# Nanobody variants against 7,8-dihydroneopterin aldolase

The target is bacterial 7,8-dihydroneopterin aldolase: MSDVIEIRGLRVSAIVGVLPEERDREQPLVIDLDLERPFGASATSDDVASTTNYAVVLALVESIVIEGRFQLLETLAHRAARAVLDFDHDIVWVRLRAHKVRPPVPQDVATLGVSCTLHRDT

The starting nanobody, numbered sequentially along the chain: EVQLVESGGGVVQPGGSLRLSCAASGFTFRVLEMYWYRQAAGIERELIAAITRRGKLIYVDSVKGRFTISRDNSENTMYLQMNSLRAEDTGLYYCARFYRVDIPGEDGLFIMSWGQGTLVTVSS

Here is the predicted structure of the unmutated complex.
Amino acid sequence: MSDVIEIRGLRVSAIVGVLPEERDREQPLVIDLDLERPFGASATSDDVASTTNYAVVLALVESIVIEGRFQLLETLAHRAARAVLDFDHDIVWVRLRAHKVRPPVPQDVATLGVSCTLHRDT
Amino acid sequence: EVQLVESGGGVVQPGGSLRLSCAASGFTFRVLEMYWYRQAAGIERELIAAITRRGKLIYVDSVKGRFTISRDNSENTMYLQMNSLRAEDTGLYYCARFYRVDIPGEDGLFIMSWGQGTLVTVSS
């Protein structure tokens, strides 16, 4: 049985991408995060980990996305997912999805993004 | 490489106070976030307090109103002021830093460093 924490819709304004206009201006991104962490392995974690611990995870992800100024969404997603794993050793795996809200393509798409899944074992 | 050394732990009676310090040494980095964790016997290490990149202070519910995280102006030392201590606060307290290393030609290299911990015992 997997205990999964789901976070949806973290909005971050950041520099990301390879296009000249992307290097000069922040763009809106949406980050979704799934992570497996045992709920019942620690009674303290269940009570204490509710809203406040998730706020710190979100702040950590936000910091990476903003300060990274990444060229590739893939790099952003991988680095953020890695940091979440390193932050809390009880996390078994993390999946991070990052979407450009206004994709810089001529096609009419709602969003464009990447998904990265990392497991603790290697 | 940043090395972190915690101090200020000890034995205190319930209702007492302690102030923990976390001193950083090594070269200067862009520190993004700072954390205090604690680990009680038989329990996983848990985050209890953080200073975010924007300076927001975040606490878990069990310590809100009793603990205060802060830093000196240089950000070389972080503090945890612990008041109204309870038996369940007993544990090993670790500080941690999340920081960015600027390497020419590299996008965002991020590192999390931990100290070795300082023991706090709340007992009568």
């Amino acid at each position: 049985m997997s205990d999964v924490i789901e976070i949806r819709g973290l909005r971050v304004s950041a520099i990301v991408g390879v296009l000249p206009e992307e290097r000069d201006r922040e763009q809106p991104l949406v980050i979704d995060l799934d992570l497996e962490r045992p709920f019942g392995a620690s009674a303290t974690s269940d009570d204490v980990a509710s809203t406040t611990n998730y706020a710190v995870v979100l702040a950590l992800v936000e910091s990476i996305v903003i300060e990274g100024r990444f060229q590739l969404l893939e790099t952003l997603a991988h680095r953020a997912a890695r940091a979440v794993l390193d932050f809390d050793h009880d996390i078994v795996w993390v999946r991070l999805r990052a979407h450009k809200v206004r994709p810089p393509v001529p096609q009419d798409v709602a969003t464009l993004g990447v998904s990265c899944t990392l497991h603790r074992d290697t | 490489e940043v090395q972190l050394v915690e101090s200020g732990g000890g034995v205190v009676q319930p209702g007492g106070s302690l102030r923990l310090s976390c001193a950083a040494s090594g070269f200067t980095f862009r520190v993004l976030e700072m954390y205090w964790y604690r680990q009680a016997a038989g329990i996983e290490r848990e985050l209890i307090a953080a200073i975010t990149r924007r300076g927001k202070l975040i606490y878990v519910d069990s310590v809100k109103g009793r603990f205060t995280i802060s830093r000196d102006n240089s950000e070389n030392t972080m503090y945890l002021q612990m008041n109204s201590l309870r038996a369940e606060d007993t544990g090993l307290y670790y500080c941690a830093r999340f920081y960015r290393v600027d390497i020419p030609g590299e996008d965002g290299l991020f590192i999390m460093s931990w100290g070795q911990g300082t023991l706090v015992t709340v007992s009568s």

All structures and binding outcomes here are predicted by computation, and none is measured.

## Step 1: Arg53→Leu

The binder's Arg53, in CDR2, lies against target Ser63, Ile66 and Glu67 and forms a salt bridge with that glutamate. With leucine in its place, the design ranks far worse than the start, which remains the baseline. No reliable binding pose emerges, probably because leucine has neither the reach nor the charge to pair with Glu67.

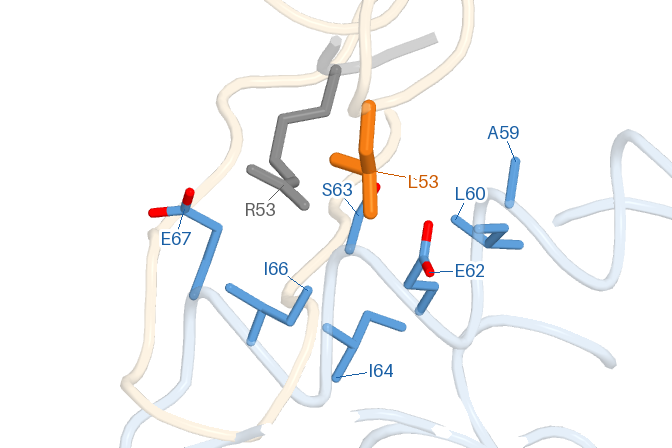
Arg53→Leu laid onto the baseline pose, with the old side chain gray, the new one orange and target residues, including Ser63, Ile66 and Glu67, blue. In every panel, a dashed line is a polar contact in that particular model; the text follows the consensus of the predictions, so the two can differ.

## Step 2: Arg53→Lys/Asp107→Asn

Binder Arg53 pairs with target Glu67, while Asp107 in CDR3 touches target Phe70 and hydrogen-bonds to the Gln71 backbone and, through its own backbone, to Arg79. The variant ranks worse than the baseline. Its placement is uncertain. Lysine keeps the positive charge, which may soften the loss, but the two changes cannot be separated.

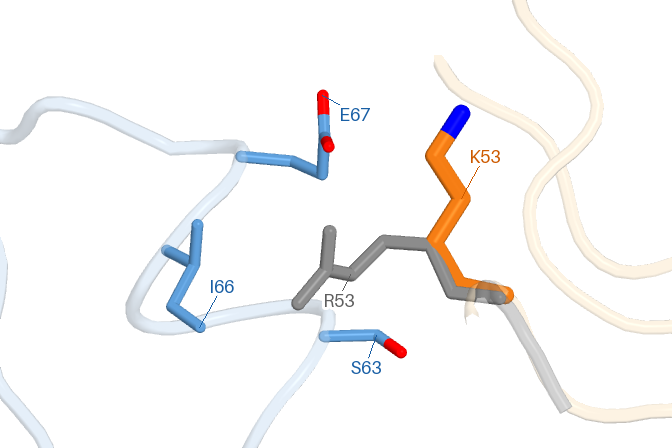
Arg53→Lys beside target Ser63, Ile66 and Glu67.

## Step 3: Leu32→Asn/Arg53→Tyr

Leu32 in CDR1 and Arg53 both contact target Glu67. Replacing them gives a design that underperforms the baseline by a wide margin in silico. It finds no dependable pose, plausibly because Glu67 loses a nonpolar neighbor and a charged partner together.

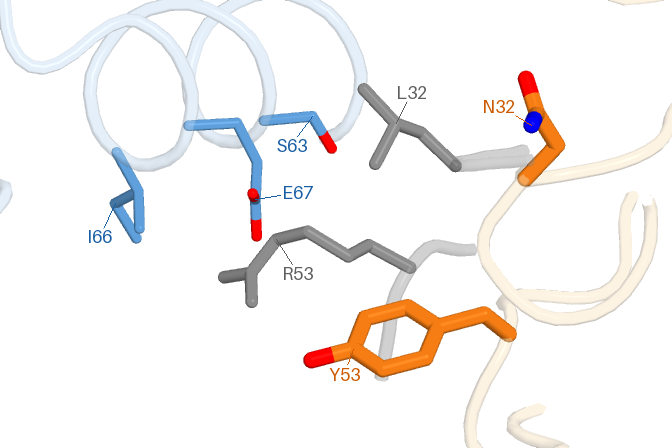
Leu32→Asn/Arg53→Tyr laid onto the baseline pose, near target Ser63, Ile66 and Glu67.

## Step 4: Leu32→Phe/Asp107→Asn

Binder Leu32 rests on target Glu67, and binder Asp107 meets target Phe70, Gln71 and Arg79. This pair of changes ranks far worse. No trustworthy complex is available to show whether the bulkier ring, the lost charge or both are responsible.

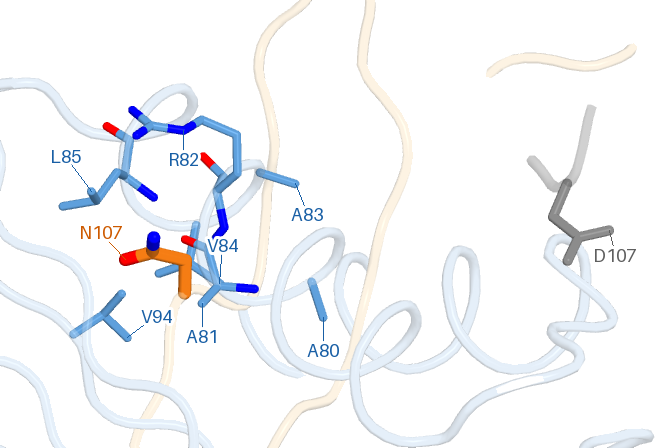
Asp107→Asn laid onto the baseline pose, with target Ala80 through Leu85 and Val94 drawn.

## Step 5: Arg53→Ile

The binder arginine spanning target Ser63, Ile66 and Glu67 becomes a branched hydrophobic residue. The result ranks far below the baseline and has no settled pose. As with leucine, nonpolar bulk seems a poor substitute for the salt bridge.

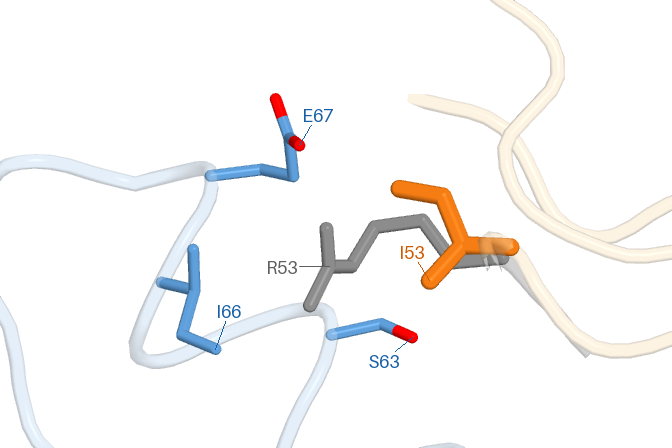
Arg53→Ile laid onto the baseline pose, by target Ser63, Ile66 and Glu67.

## Step 6: Glu33→Gln/Arg54→Lys

Glu33 in CDR1 touches target Ala59 and hydrogen-bonds to Ser63, and Arg54 in CDR2 forms a salt bridge with target Glu62. In silico, the variant underperforms heavily and cannot be placed with confidence. Both changes are conservative, which suggests that at least one position depends on its exact polar group.

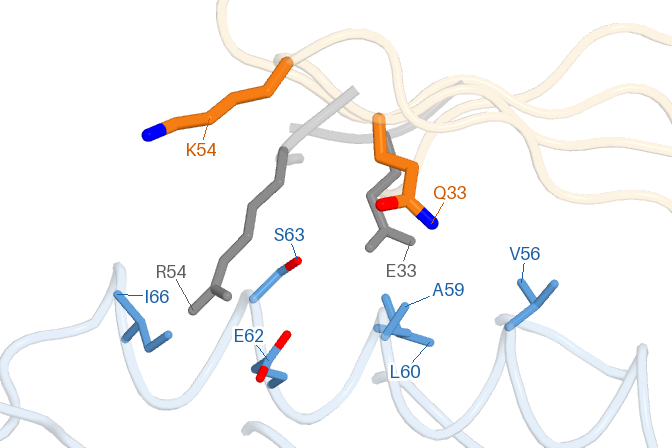
Glu33→Gln/Arg54→Lys laid onto the baseline pose, with target residues including Ala59, Glu62 and Ser63.

## Step 7: Tyr35→Leu

Tyr35 in CDR1 sits against target Val56 and Phe87. Leucine here ranks far worse, leaving the binding mode unresolved. The aromatic ring is probably needed to reach both hydrophobic residues.

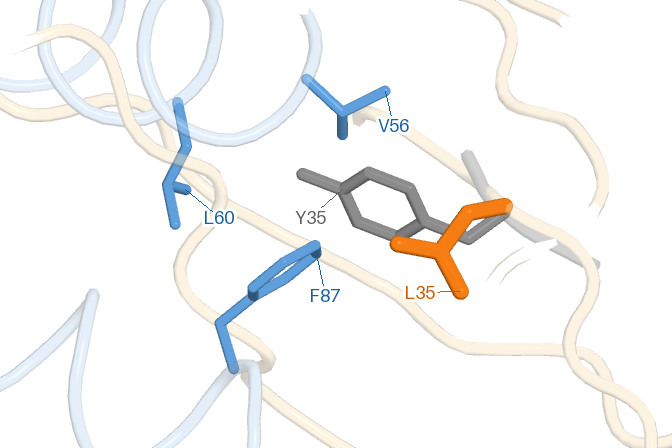
Tyr35→Leu laid onto the baseline pose, facing target Val56, Leu60 and Phe87.

## Step 8: Arg54→Thr

This step changes only binder Arg54, the salt-bridge partner of target Glu62. The design falls far behind the baseline in the ranking, and no convincing pose is predicted. A short, neutral threonine cannot keep the ion pair, which is the likely cost.

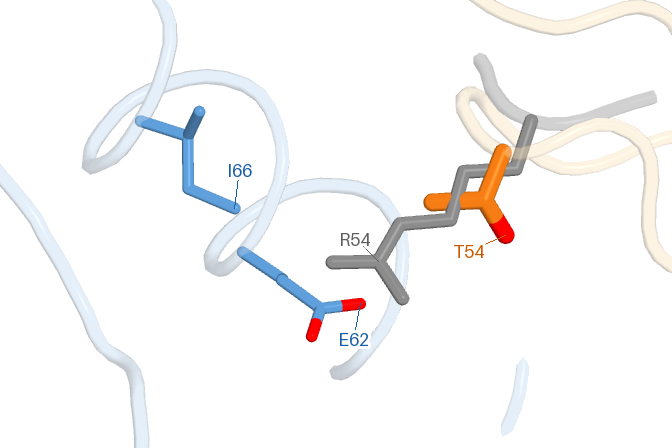
Arg54→Thr near target Glu62 and Ile66.

## Step 9: Arg54→Leu

The same binder arginine, paired with target Glu62, now becomes leucine. It also ranks far worse, so the start is still the baseline. The pose is again uncertain. Since polar and hydrophobic replacements fare alike, the missing charge is a plausible shared cause.

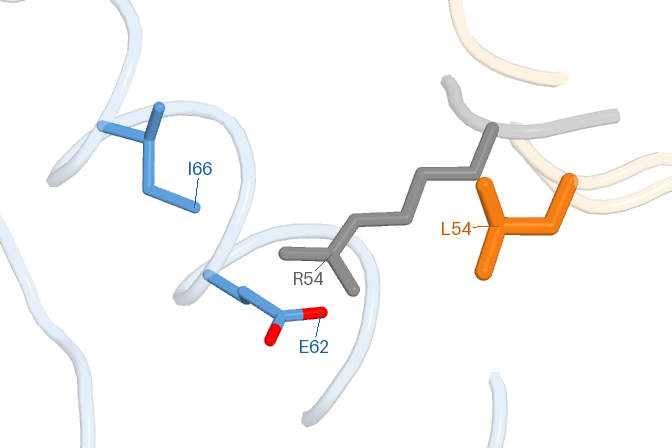
Arg54→Leu near target Glu62 and Ile66.

## Step 10: Phe98→Leu

Phe98 in CDR3 contacts a hydrophobic patch made of target Leu60, Ile64 and Ala83. The leucine variant ranks better and becomes the baseline.

Leu98 keeps Leu60 and Ile64 but no longer reaches Ala83. Elsewhere, binder Arg100 gains a salt bridge with target Glu67, while binder Glu33 loses its contact with target Ala59 and binder Asp107 its hydrogen bond to target Gln71. The smaller side chain may let CDR3 settle more comfortably against the target helix while still covering the patch.

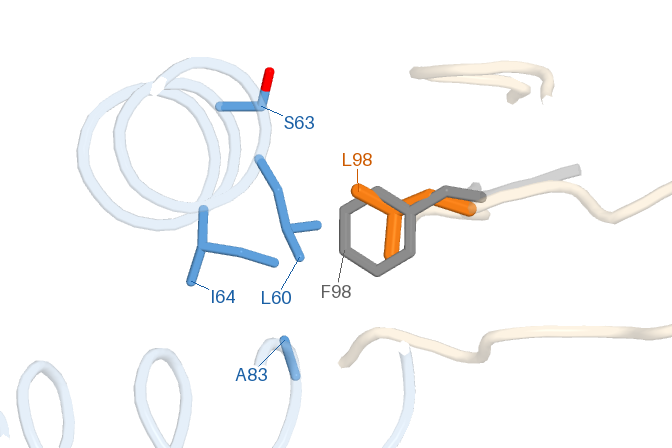
Phe98→Leu among target Leu60, Ser63, Ile64 and Ala83.

## Step 11: Glu33→Tyr/Leu98→Tyr

Binder Glu33 hydrogen-bonds to target Ser63, and binder Leu98 touches target Leu60 and Ile64. The double tyrosine ranks far worse than the new baseline and yields no reliable pose. Crowding at either site, or a hydroxyl pushed into the nonpolar patch, could account for it.

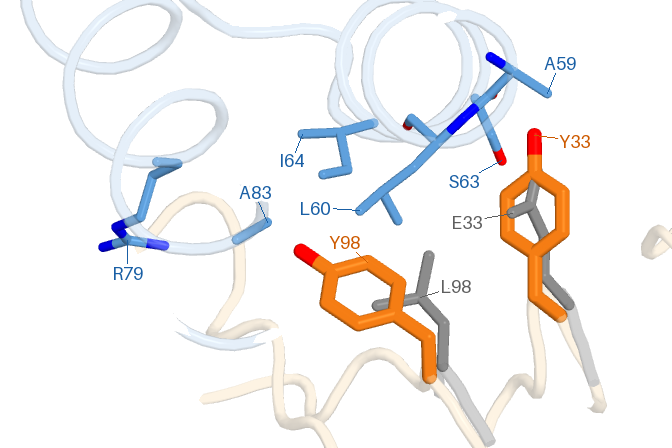
Glu33→Tyr/Leu98→Tyr with target residues including Leu60, Ser63, Ile64 and Ala83.

## Step 12: Ile58→Tyr/Gly108→Pro

Ile58 in CDR2 touches target Val56. Gly108 in CDR3 uses its backbone to hydrogen-bond with target Arg79 and the Gly68 backbone. Together the changes outperform the baseline by a large margin in silico, and both are carried forward with Leu98.

Tyr58 covers target Ala55 as well as Val56. Pro108 gives up the hydrogen bond to Gly68, keeps the one to Arg79 and nestles against target Gly68 and Phe70. Neighboring Asp107 now contacts target Phe70 and Gln71 and regains its bond to the Gln71 backbone. Proline may stiffen the loop in a useful shape while tyrosine buries more surface, but neither change is tested alone.

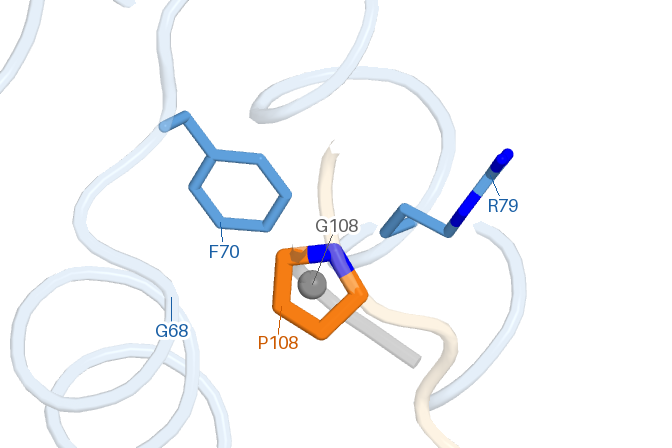
Gly108→Pro beside target Gly68, Phe70 and Arg79.

## Step 13: Phe110→Leu

Phe110 in CDR3 lies across target Ile64, Glu67, Gly68 and Phe70. With leucine, the design ranks far worse than the updated baseline.

Leu110 retains only Ile64 and Glu67. Binder Val60 and Leu98 lose target Thr52 and Leu60, respectively, and binder Arg100 loses its bond to the Glu67 backbone. A new salt bridge from binder Asp107 to target Arg23 and a contact from binder Pro108 to target Arg69 do not compensate. The broad ring appears to help seat the surrounding interface.

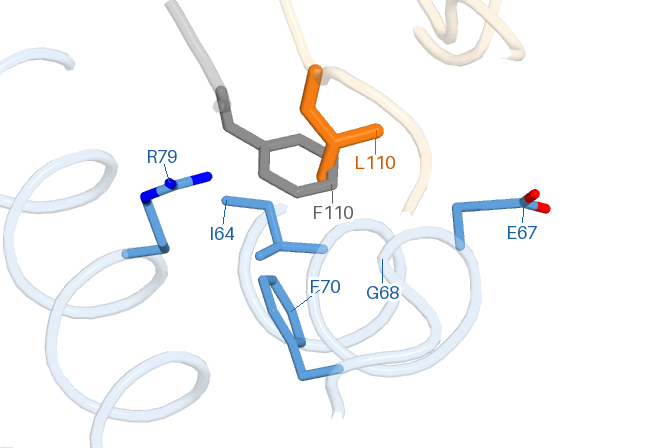
Phe110→Leu against target Ile64, Glu67, Gly68, Phe70 and Arg79.

## Step 14: Glu33→His/Arg53→Val

In the baseline, binder Glu33 and Arg53 both hydrogen-bond to target Ser63, and Arg53 also holds target Ile66 and Glu67. The variant underperforms sharply in silico, with no well-defined pose. Losing the arginine may be sufficient explanation, so histidine's effect is unknown.

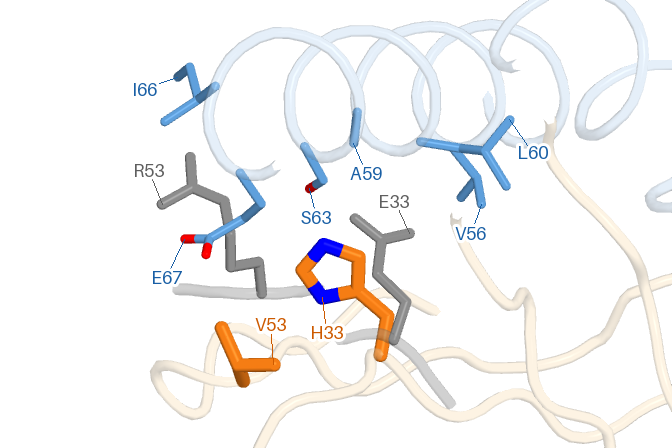
Glu33→His/Arg53→Val laid onto the baseline pose, with target residues including Ser63, Ile66 and Glu67.

## Step 15: Tyr59→Phe

Tyr59 in CDR2 only grazes target Thr52. Removing its hydroxyl leaves the ranking essentially unchanged, and the baseline keeps tyrosine. Phe59 has no consistent target contact. Binder Arg45 picks up target His89, while binder Asp107 loses its packing against target Gln71 and its bond to the Leu72 backbone. The hydroxyl seems to contribute little.

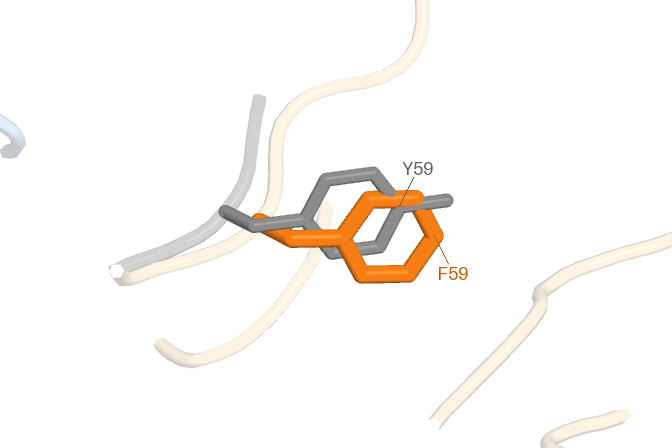
Tyr59→Phe, with no target residue close enough to be drawn.

## Step 16: Leu32→His/Ala50→Val

Binder Leu32 contacts target Glu67, and Ala50 in CDR2 sits against target Val56. This combination ranks far below the baseline and gives no credible pose. Valine may overfill a tight space, or histidine may fit poorly beside Glu67.

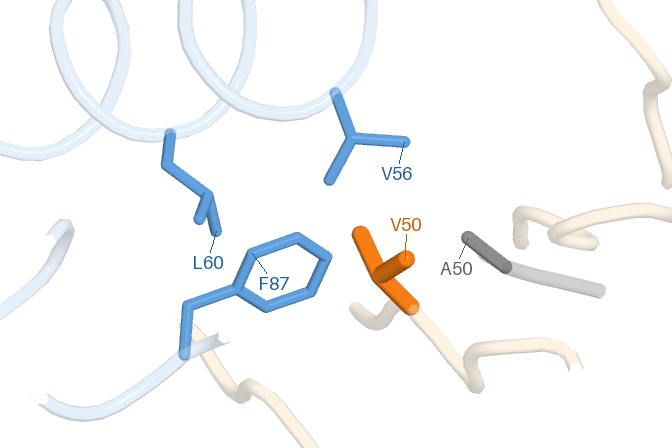
Ala50→Val facing target Val56, Leu60 and Phe87.

## Step 17: Phe29→Ala/Arg53→Phe

Phe29 in CDR1 makes no lasting target contact, whereas binder Arg53 engages target Ser63, Ile66 and Glu67. The design ranks far worse and adopts a different pose. Phe53 touches those three residues and Glu62, but without the hydrogen bond or salt bridge. Those losses probably matter, although Ala29, still off the interface, could also loosen CDR1.

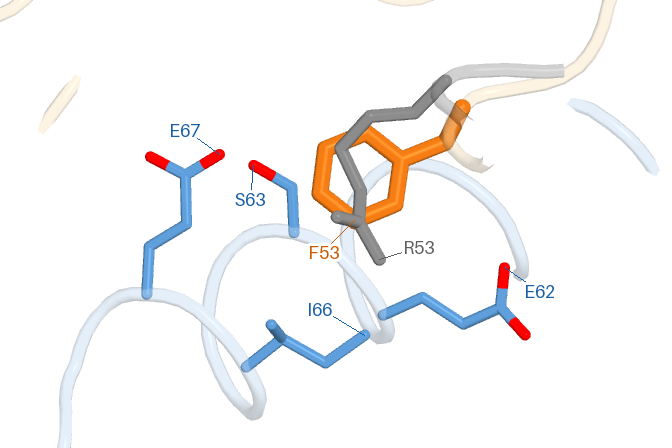
Arg53→Phe with the old binder laid onto the new pose, near target Glu62, Ser63, Ile66 and Glu67.

## Step 18: Leu98→Ile/Phe110→Met

Binder Leu98 covers target Leu60 and Ile64, and binder Phe110 covers target Ile64, Glu67, Gly68 and Phe70. In silico the pair underperforms the baseline greatly, and its pose is undetermined. Both replacements are hydrophobic, so shape probably matters at one or both sites.

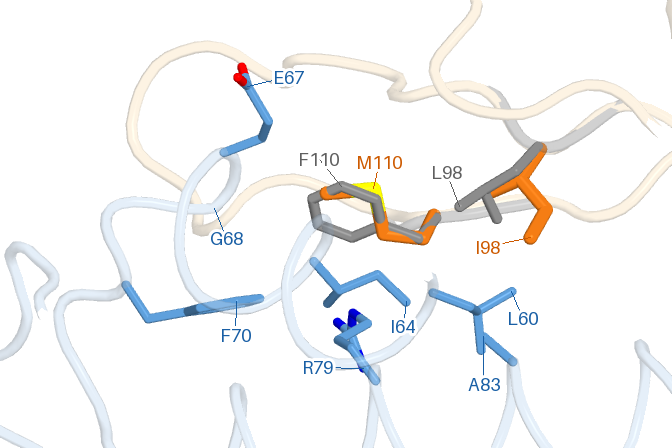
Leu98→Ile/Phe110→Met laid onto the baseline pose, with target residues including Leu60, Ile64, Glu67 and Phe70.

## What the target wants from a binder

The best design is the step 12 baseline, which carries Ile58→Tyr/Phe98→Leu/Gly108→Pro. It ranks far better than the start, and its interface is predicted with confidence.

Its sequence: EVQLVESGGGVVQPGGSLRLSCAASGFTFRVLEMYWYRQAAGIERELIAAITRRGKLYYVDSVKGRFTISRDNSENTMYLQMNSLRAEDTGLYYCARLYRVDIPGEDPLFIMSWGQGTLVTVSS

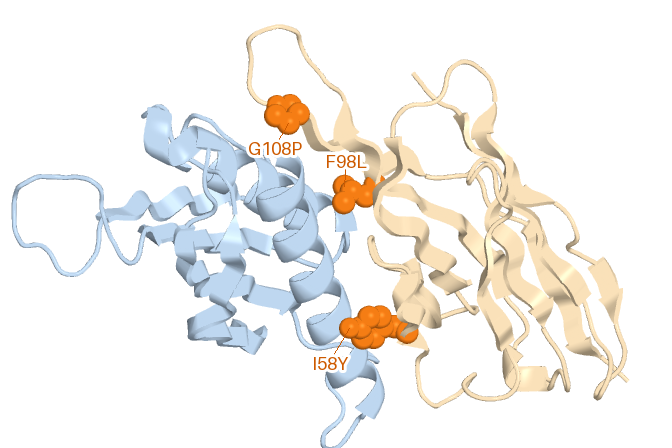
The whole final complex, with the target pale blue, the binder pale orange and side chains that differ from the start as orange spheres.

The predictions favor long, positive side chains facing the target's acidic helix surface. Binder Arg30, Arg53 and Arg100 all pair with target Glu67, and every variant lacking Arg53 ranks lower. Arginine is also favored at binder position 54, although its starting salt bridge to target Glu62 is not among the final contacts.

The hydrophobic contacts appear selective for shape. Leucine is preferred to phenylalanine at binder position 98, against target Leu60 and Ile64. Aromatic rings are preferred to leucine at binder position 35, over target Val56 and Phe87, and at 110, between target Ile64 and Phe70. Binder Tyr58 and Pro108 are favored as a pair, while position 59 accepts tyrosine or phenylalanine.

The changes to avoid, by these predictions, are neutral replacements for binder Arg53 or Arg54 and smaller side chains at Tyr35 or Phe110. Binder Leu32, Glu33, Ala50 and Asp107 are reasonable to keep, but the evidence is weaker because each is changed only in combination.